Editing a nanobody against a Pseudomonas PII-like protein

The target is a PII-like signaling protein from Pseudomonas, possibly just one domain of it: MNGFQLTFFTEQSTNYQHLPLGEWLVDFAKRQGVLGATLVSGTEGLDHLGHLHTAHFLSGADHPVTVTISTDEIGCDRLLEALAKESFSLSHIKLPIEYGRVGQAKN

The starting nanobody is: QVQLVESGGGLVQPGGRLRLSCAASGFTSEIDAMQWYRQSPGTERELVAAILIGTGDTDYGDSVKGRFTISRDNAKTTVYLEMNSLKPEDTATYYCSAIGNYRRYWGRGTQVTVSS

The predicted pose of the binder on its target:
């Protein structure tokens, strides 16, 4: 199966519509019909502008947050079209992927 | 495996109403969301409505917001699309889709025709 992996980069303290933006994005993506979404909080990361994000209290910085969303073509087009209407700007990576299932399901 | 069967399509006059149903069978516990799409000849498939099966949260395409309502039955195996104030522009084949566990499933589609 062919599809896309979208990876979005944000921070734990960044909010949108009264939710942490990463959590908002996972919920939003589910409604757009994506195959799956994962939110990961990291200890350190570098964004597309070269800014270092660290999970360290003294920096006033937040945990870097990555939202990884797996889509088929329909889900990818739907999600990006819908996000273009929102009032934030997020760094993202779009990778073409093959996805599938392994193993045998019992009835 | 999940199987989706649509019903309720037909011919109606402008301003009329229809109720579409999509019955899911198979591994329904794997389904996270169900959706209605539509497609007219020569156009791309367009999202009409979506519902998260677990929470009941819904979303709608801009062209149908306020006129169409998606819902689910108590058993969470059937979703409905209540279509009110139908317009000729709503003429399309309507497809049920379900998503869960890294799979997308499609129904066969049901035709809705809105004309005088």
């Amino acid at each position: 199966m062919n599809g896309f992996q979208l990876t979005f980069f944000t921070e734990q303290s960044t909010n949108y519509q009264h939710l942490p933006l990463g959590e908002w994005l996972v919920d939003f993506a589910k409604r757009q019909g994506v195959l799956g979404a994962t939110l990961v909080s990291g200890t350190e990361g570098l964004d597309h502008l070269g800014h270092l994000h660290t999970a360290h209290f003294l920096s006033g910085a937040d945990h870097p947050v990555t939202v990884t969303i797996s889509t088929d073509e329909i889900g990818c087009d739907r999600l990006l079209e819908a996000l273009a209407k929102e009032s934030f700007s997020l760094s993202h990576i779009k990778l073409p992927i093959e996805y599938g299932r392994v193993g045998q399901a019992k009835n | 495996q999940v199987q989706l069967v649509e019903s309720g399509g037909g011919l109606v006059q402008p301003g009329g109403r229809l109720r579409l149903s999509c019955a899911a069978s198979g591994f329904t516990s794997e389904i996270d969301a169900m959706q209605w799409y539509r497609q007219s000849p020569g156009t791309e498939r367009e999202l009409v409505a979506a519902i998260l099966i677990g929470t009941g949260d819904t979303d709608y395409g801009d062209s149908v917001k306020g006129r169409f309502t998606i819902s689910r039955d108590n058993a969470k195996t059937t979703v409905y699309l209540e279509m009110n104030s139908l317009k000729p522009e709503d003429t399309a084949t309507y497809y049920c889709s379900a998503i869960g566990n890294y799979r997308r499933y499609w129904g066969r589609g049901t035709q809705v025709t809105v004309s005088s």

The site on the target includes the helical residues F28, K30, R31, Q32, I74, R78 and K85, the strand residues L35, G36, S70 and Y99, and the loop residues G33, V34, D72, R101 and K106. Numbering is sequential along each chain, rather than by an antibody scheme. Target residues are marked as such below, and all others belong to the nanobody.

Every structure and outcome here is computed, and no affinity has been measured. Each trial is compared with the parent sequence, the best design so far. The first parent is the starting nanobody, which the prediction cannot place on the target with confidence.

What do L52E in CDR2 and R104T in CDR3 do? Neither old residue has a known contact.

Result: The pair comes out behind in the prediction. Placement remains uncertain, so contacts offer no explanation.

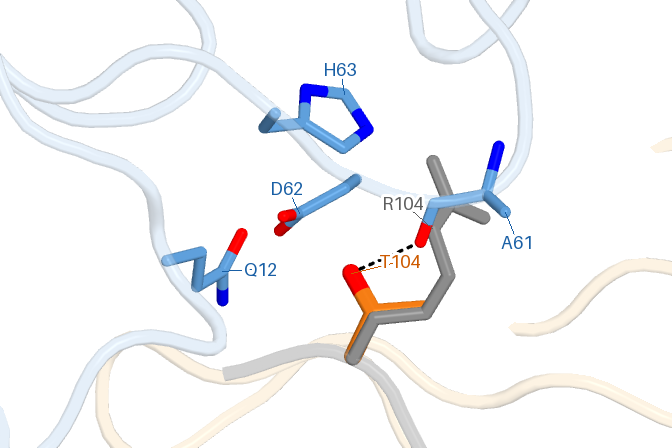
R104T near target Q12, A61, D62 and H63, with the old binder laid onto the new pose; close-ups show old side chains in gray, new ones in orange and target residues in blue. Only one of the repeated predictions is pictured each time, with dashes for its possible hydrogen bonds; a bond that most other predictions lack is treated as absent in the text.

What about E30W in CDR1 and Y102V in CDR3? The old residues again have no established partners.

Result: This variant also comes out behind, with no reliable pose from which to read a cause.

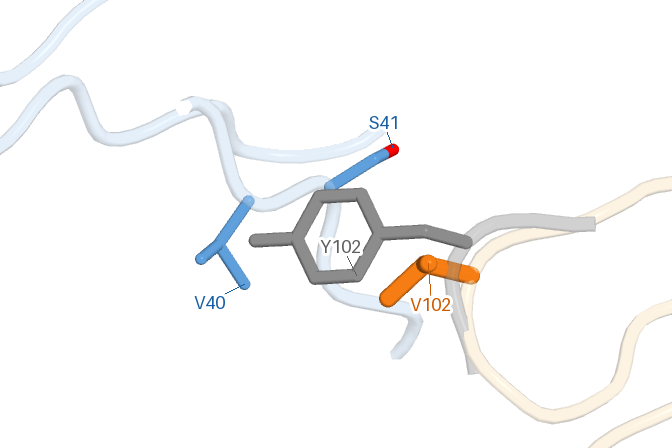
Y102V near target V40 and S41, with the old binder laid onto the new pose.

How do Y102F and R103E fare? These CDR3 neighbors have no known contacts. One edit removes a hydroxyl and the other reverses a charge.

Result: They come out ahead in the prediction, and both enter the parent sequence. A pose emerges, with F102 against target L35, S70 and Y99, and E103 grazing target L35. A plain aromatic ring plausibly suits this largely nonpolar patch, and an acid may suit the basic surroundings, but their effects cannot be separated.

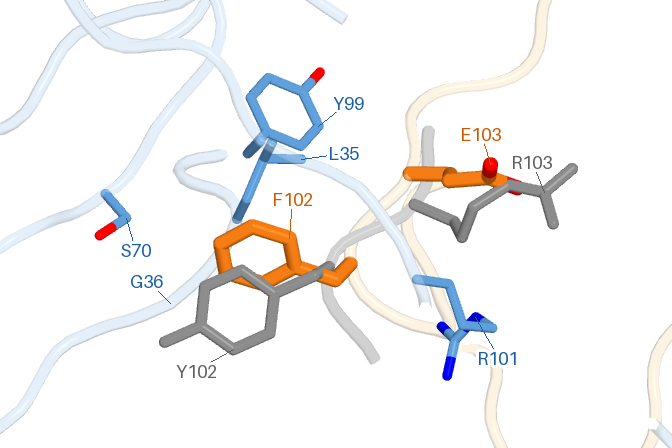
Y102F and R103E with target L35, G36, S70, Y99 and R101.

What happens with N101E and F102D in CDR3? N101 rests on target R101 and hydrogen-bonds to it through its own backbone, while F102 covers the patch around target L35.

Result: The prediction puts the variant behind, and the pose becomes uncertain. Replacing a ring with a charge on a nonpolar surface is a likely cost, though N101E may contribute.

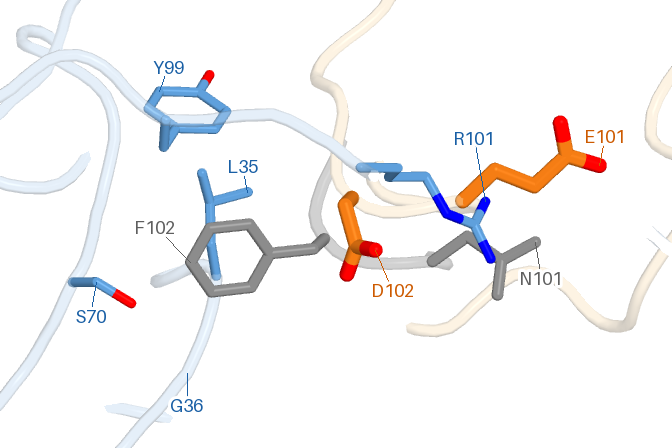
F102D and N101E with target L35, G36, S70, Y99 and R101.

How about L52D in CDR2 with N101D in CDR3? L52 lies against target K30 and R31, and N101 meets target R101.

Result: These edits come out ahead and are carried forward. D52 keeps both neighbors and adds a salt bridge to target K30. D101 retains the backbone hydrogen bond, while Q35 loses one to the backbone of target Q32. Charge matching probably helps. The earlier glutamates at these positions were longer and came with other edits, so they do not test charge alone.

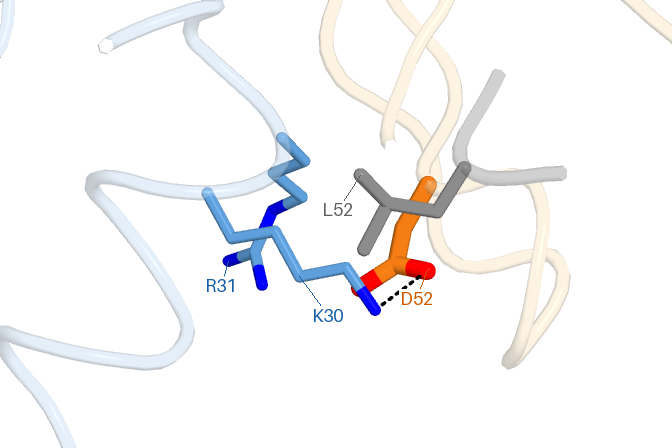
L52D with target K30 and R31.

What do A50P and G54D do in CDR2? A50 only brushes target R31, and G54 has no lasting contact.

Result: Ahead in the prediction, this variant becomes the parent sequence. P50 fits against target R31 and Q32, and D54 forms a salt bridge with target K30. Q35 now leans on target Q32. In the framework, Y37 packs against target R78 and E44 pairs with its charge, while D62 loses its salt bridge to target K85. Closer packing and another acid by the lysine could both be helping.

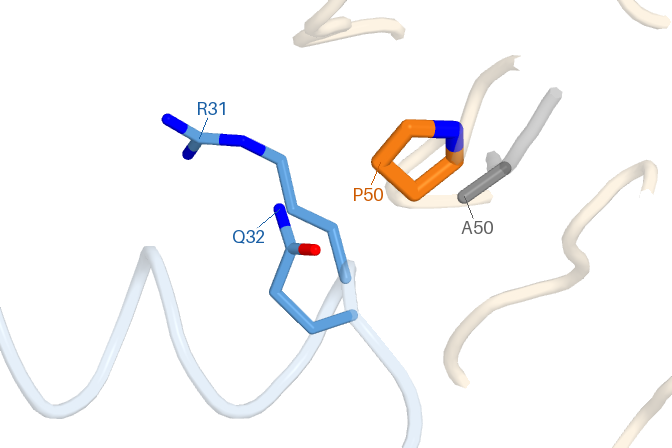
A50P with target R31 and Q32.

What follows from S29W in CDR1 and T58R in CDR2? S29 has no consistent partner, and T58 skims target R31.

Result: The variant comes out behind. W29 finds no stable contact, and R58 is still only just in touch with target R31. D62 regains its salt bridge and F102 meets target S70, but A33 and Q35 lose contacts with target R31 and Q32. Repulsion between the arginines may disturb that area.

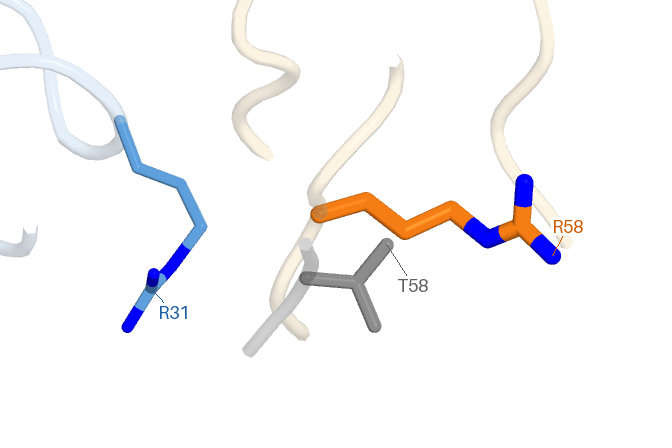
T58R with target R31.

What if S29W is paired with D57N in CDR2? S29 is unengaged, while D57 sits against target R31.

Result: The prediction comes out about level, and the parent sequence stays. W29 reaches target K106, E103 forms a salt bridge with that lysine, and F102 meets target S70. The neutral N57 makes only faint contact with target R31, so gains and losses may cancel.

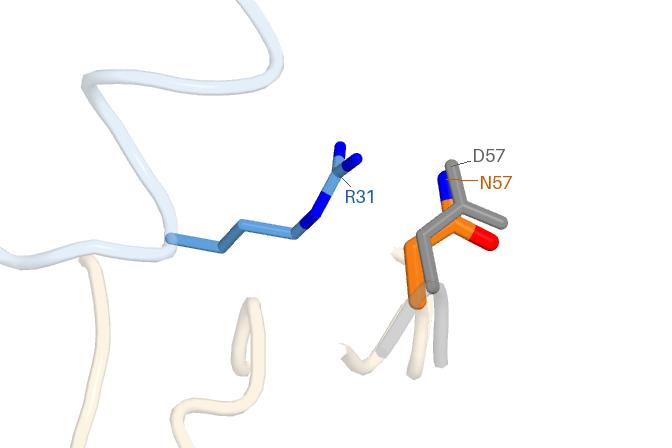
D57N with target R31.

How do D32G in CDR1 and I51T in CDR2 fare? D32 packs against target K30, and I51 lightly touches target R31.

Result: They come out far behind, and the pose shifts. G32 has no lasting contact. T51 leans on target R31 and hydrogen-bonds to its backbone, but A33 loses that arginine. Q35 moves its hydrogen bond from the backbone of target R31 to that of target Q32 and loses its packing there. The new bonds apparently do not make up for the disturbed fit.

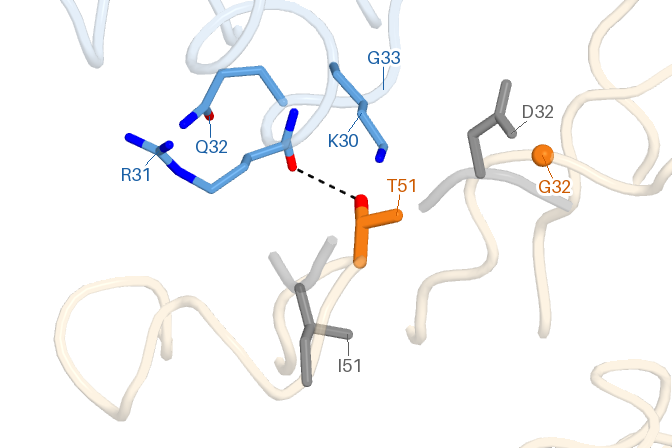
I51T and D32G with target K30, R31, Q32 and G33.

What happens when CDR2 takes P50G and I51G? P50 packs against target R31 and Q32, while I51 is at the edge of contact with target R31.

Result: The glycines come out behind in the prediction. G50 loses touch, and G51 makes a backbone-to-backbone hydrogen bond with target R31. D101 gains packing on target R101, but A33 and Q35 change contacts as in the previous trial. Removing both side chains probably leaves a looser, more flexible surface.

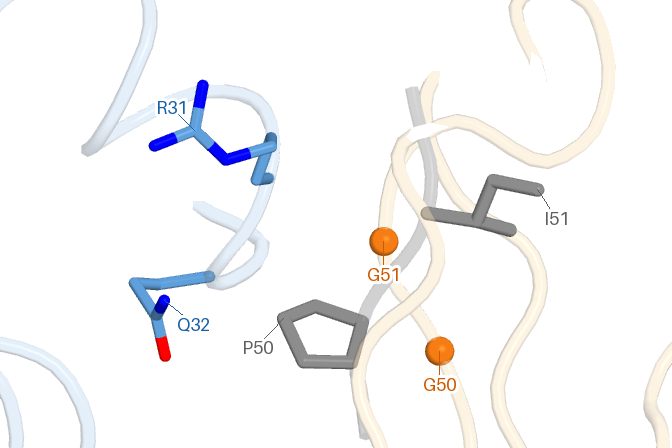
P50G and I51G with target R31 and Q32.

What about I99V and R104P in CDR3? I99 lies on target G33, V34 and L35. R104 packs against target D72 and I74, forms a salt bridge with the aspartate, and hydrogen-bonds to the backbone of target G33.

Result: This pair lands far behind, with no dependable pose. Proline cannot supply arginine's charge or hydrogen bonds, and valine has less reach than isoleucine, so either could be responsible.

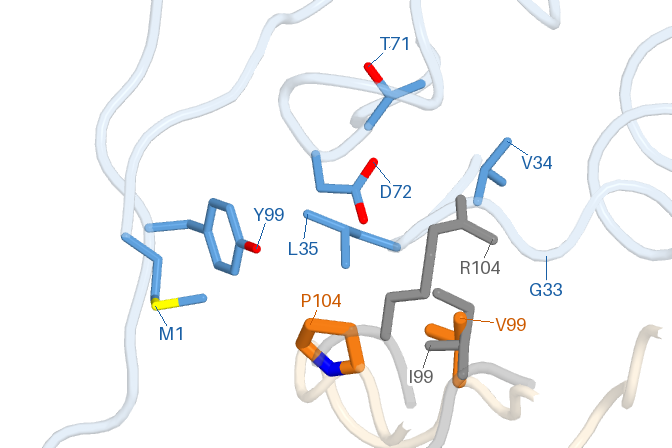
R104P and I99V with target M1, G33, V34, L35, T71, D72 and Y99.

What does restoring starting residues with P50A and D52L do? In CDR2, P50 meets target R31 and Q32, and D52 forms a salt bridge with target K30.

Result: The reversal comes out far behind. A50 only grazes target R31, and L52 touches target K30 and R31 without a salt bridge. Despite some new contacts elsewhere, A33, Q35 and Y37 all lose packing. This suggests that the proline, the aspartate or both help seat the wider interface.

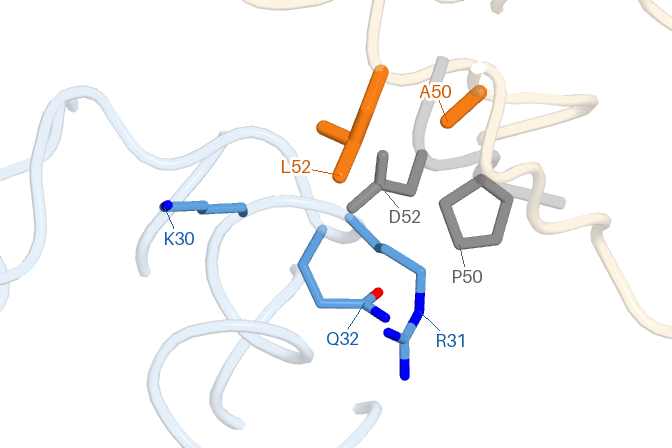
D52L and P50A with target K30, R31 and Q32.

How do A33E in CDR1 and I51E in CDR2 fare? A33 sits against target R31, which I51 just brushes.

Result: The prediction places them far behind and cannot settle on a pose. Although an arginine is nearby, there may be too little room for glutamate at 33, and a charge at 51 may disturb the nanobody's own packing.

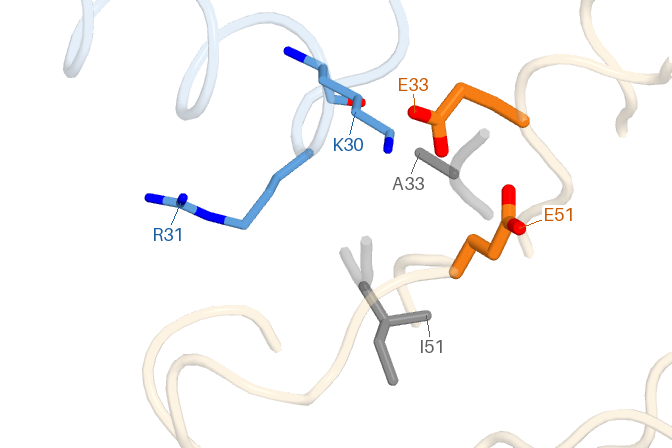
A33E and I51E with target K30 and R31.

What do D54E and D59W do in CDR2? D54 forms a salt bridge with target K30. D59 packs against target F28 and R31, pairs with the arginine's charge, and hydrogen-bonds to target Q32.

Result: The variant comes out far behind and can no longer be placed reliably. D54E preserves the charge, so trading the well-connected D59 for a bulky ring seems the likelier cause, though neither edit is tested alone.

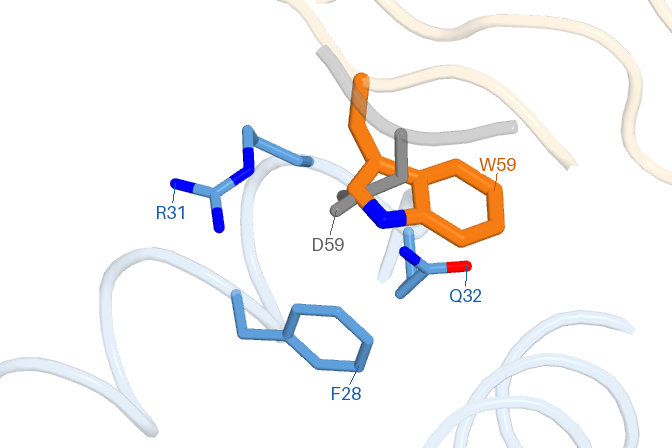
D59W with target F28, R31 and Q32.

What if A33E and I99V are combined? A33 in CDR1 touches target R31, and I99 in CDR3 covers target G33, V34 and L35.

Result: Together they come out far behind, again without a trustworthy pose. Each has now appeared in separate large losses, but always with a partner. Crowding at 33 and a gap at 99 both remain plausible.

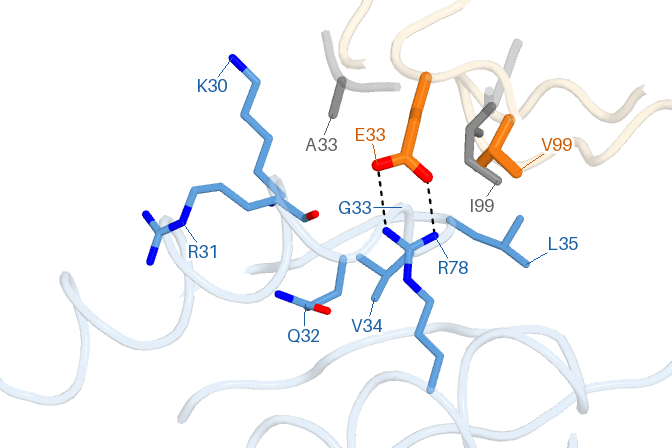
I99V and A33E with target K30, R31, Q32, G33, V34, L35 and R78.

How about A33T in CDR1 and D54Y in CDR2? A33 contacts target R31, and D54 pairs with target K30.

Result: These edits fall far behind in the prediction. T33 contacts target K30 instead, and Y54 has no steady partner. Q35 loses its hold on target R31 and Q32, and P50 slips off target Q32. The lost salt bridge and added bulk at 33 may both matter.

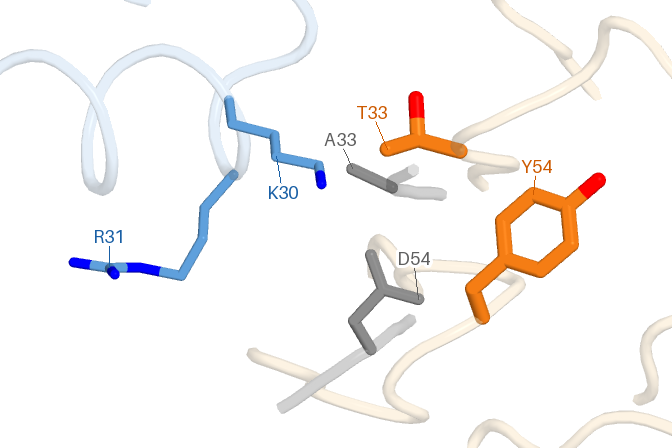
A33T and D54Y with target K30 and R31.

What do S29W and E30P do in CDR1? Neither old residue makes a lasting contact.

Result: The pair comes out ahead and is kept. W29 lies against target K106, D62 packs and forms a salt bridge with target K85, and F102 reaches target G36, while E44 loses its salt bridge to target R78. P30 itself has no steady contact. Since S29W brought no net gain with other partners, proline may help by shaping the loop, but the contacts do not establish this.

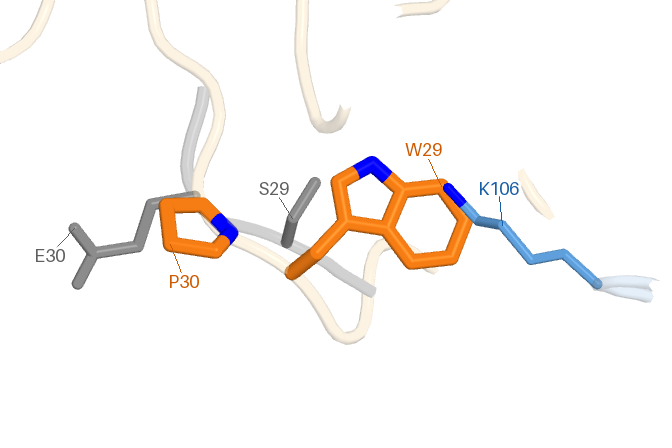
S29W and E30P with target K106.

The best design carries S29W, E30P, A50P, L52D, G54D, N101D, Y102F and R103E: QVQLVESGGGLVQPGGRLRLSCAASGFTWPIDAMQWYRQSPGTERELVAPIDIDTGDTDYGDSVKGRFTISRDNAKTTVYLEMNSLKPEDTATYYCSAIGDFERYWGRGTQVTVSS

It comes out far ahead of the start in the prediction, with moderate confidence in its interface. Whether it really binds is unknown.

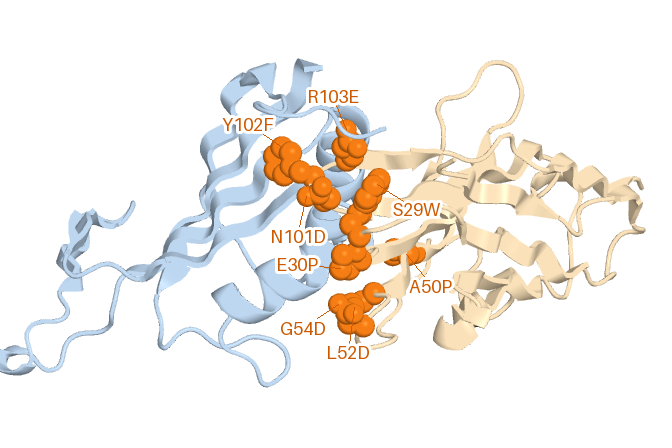
The whole final complex, with the target in pale blue, the binder in pale orange and side chains that differ from the start as orange spheres.

The predictions favor well-placed acids facing this target's basic residues. D52 and D54 pair with target K30, and D59 with target R31, with D32 and D57 packing alongside. D101 and E103 meet target R101 and K106, and D62 meets target K85. The charges reverse at target D72, whose partner is R104.

Between these charges, the predictions favor close packing: a small A33 and a rigid P50 by target R31 and Q32, I99 and the aromatic F102 around target L35, and W29 on target K106, preferably with P30 beside it. Framework residues Y37, R45, L47 and W106 cover target I74 and R78.

The changes to avoid, all judged from paired edits, are enlarging 33, shrinking 99, replacing I51, putting a positive charge at 58 or an acid at 102, and giving up the side chains of D32, P50, D52, D54, D59 or R104.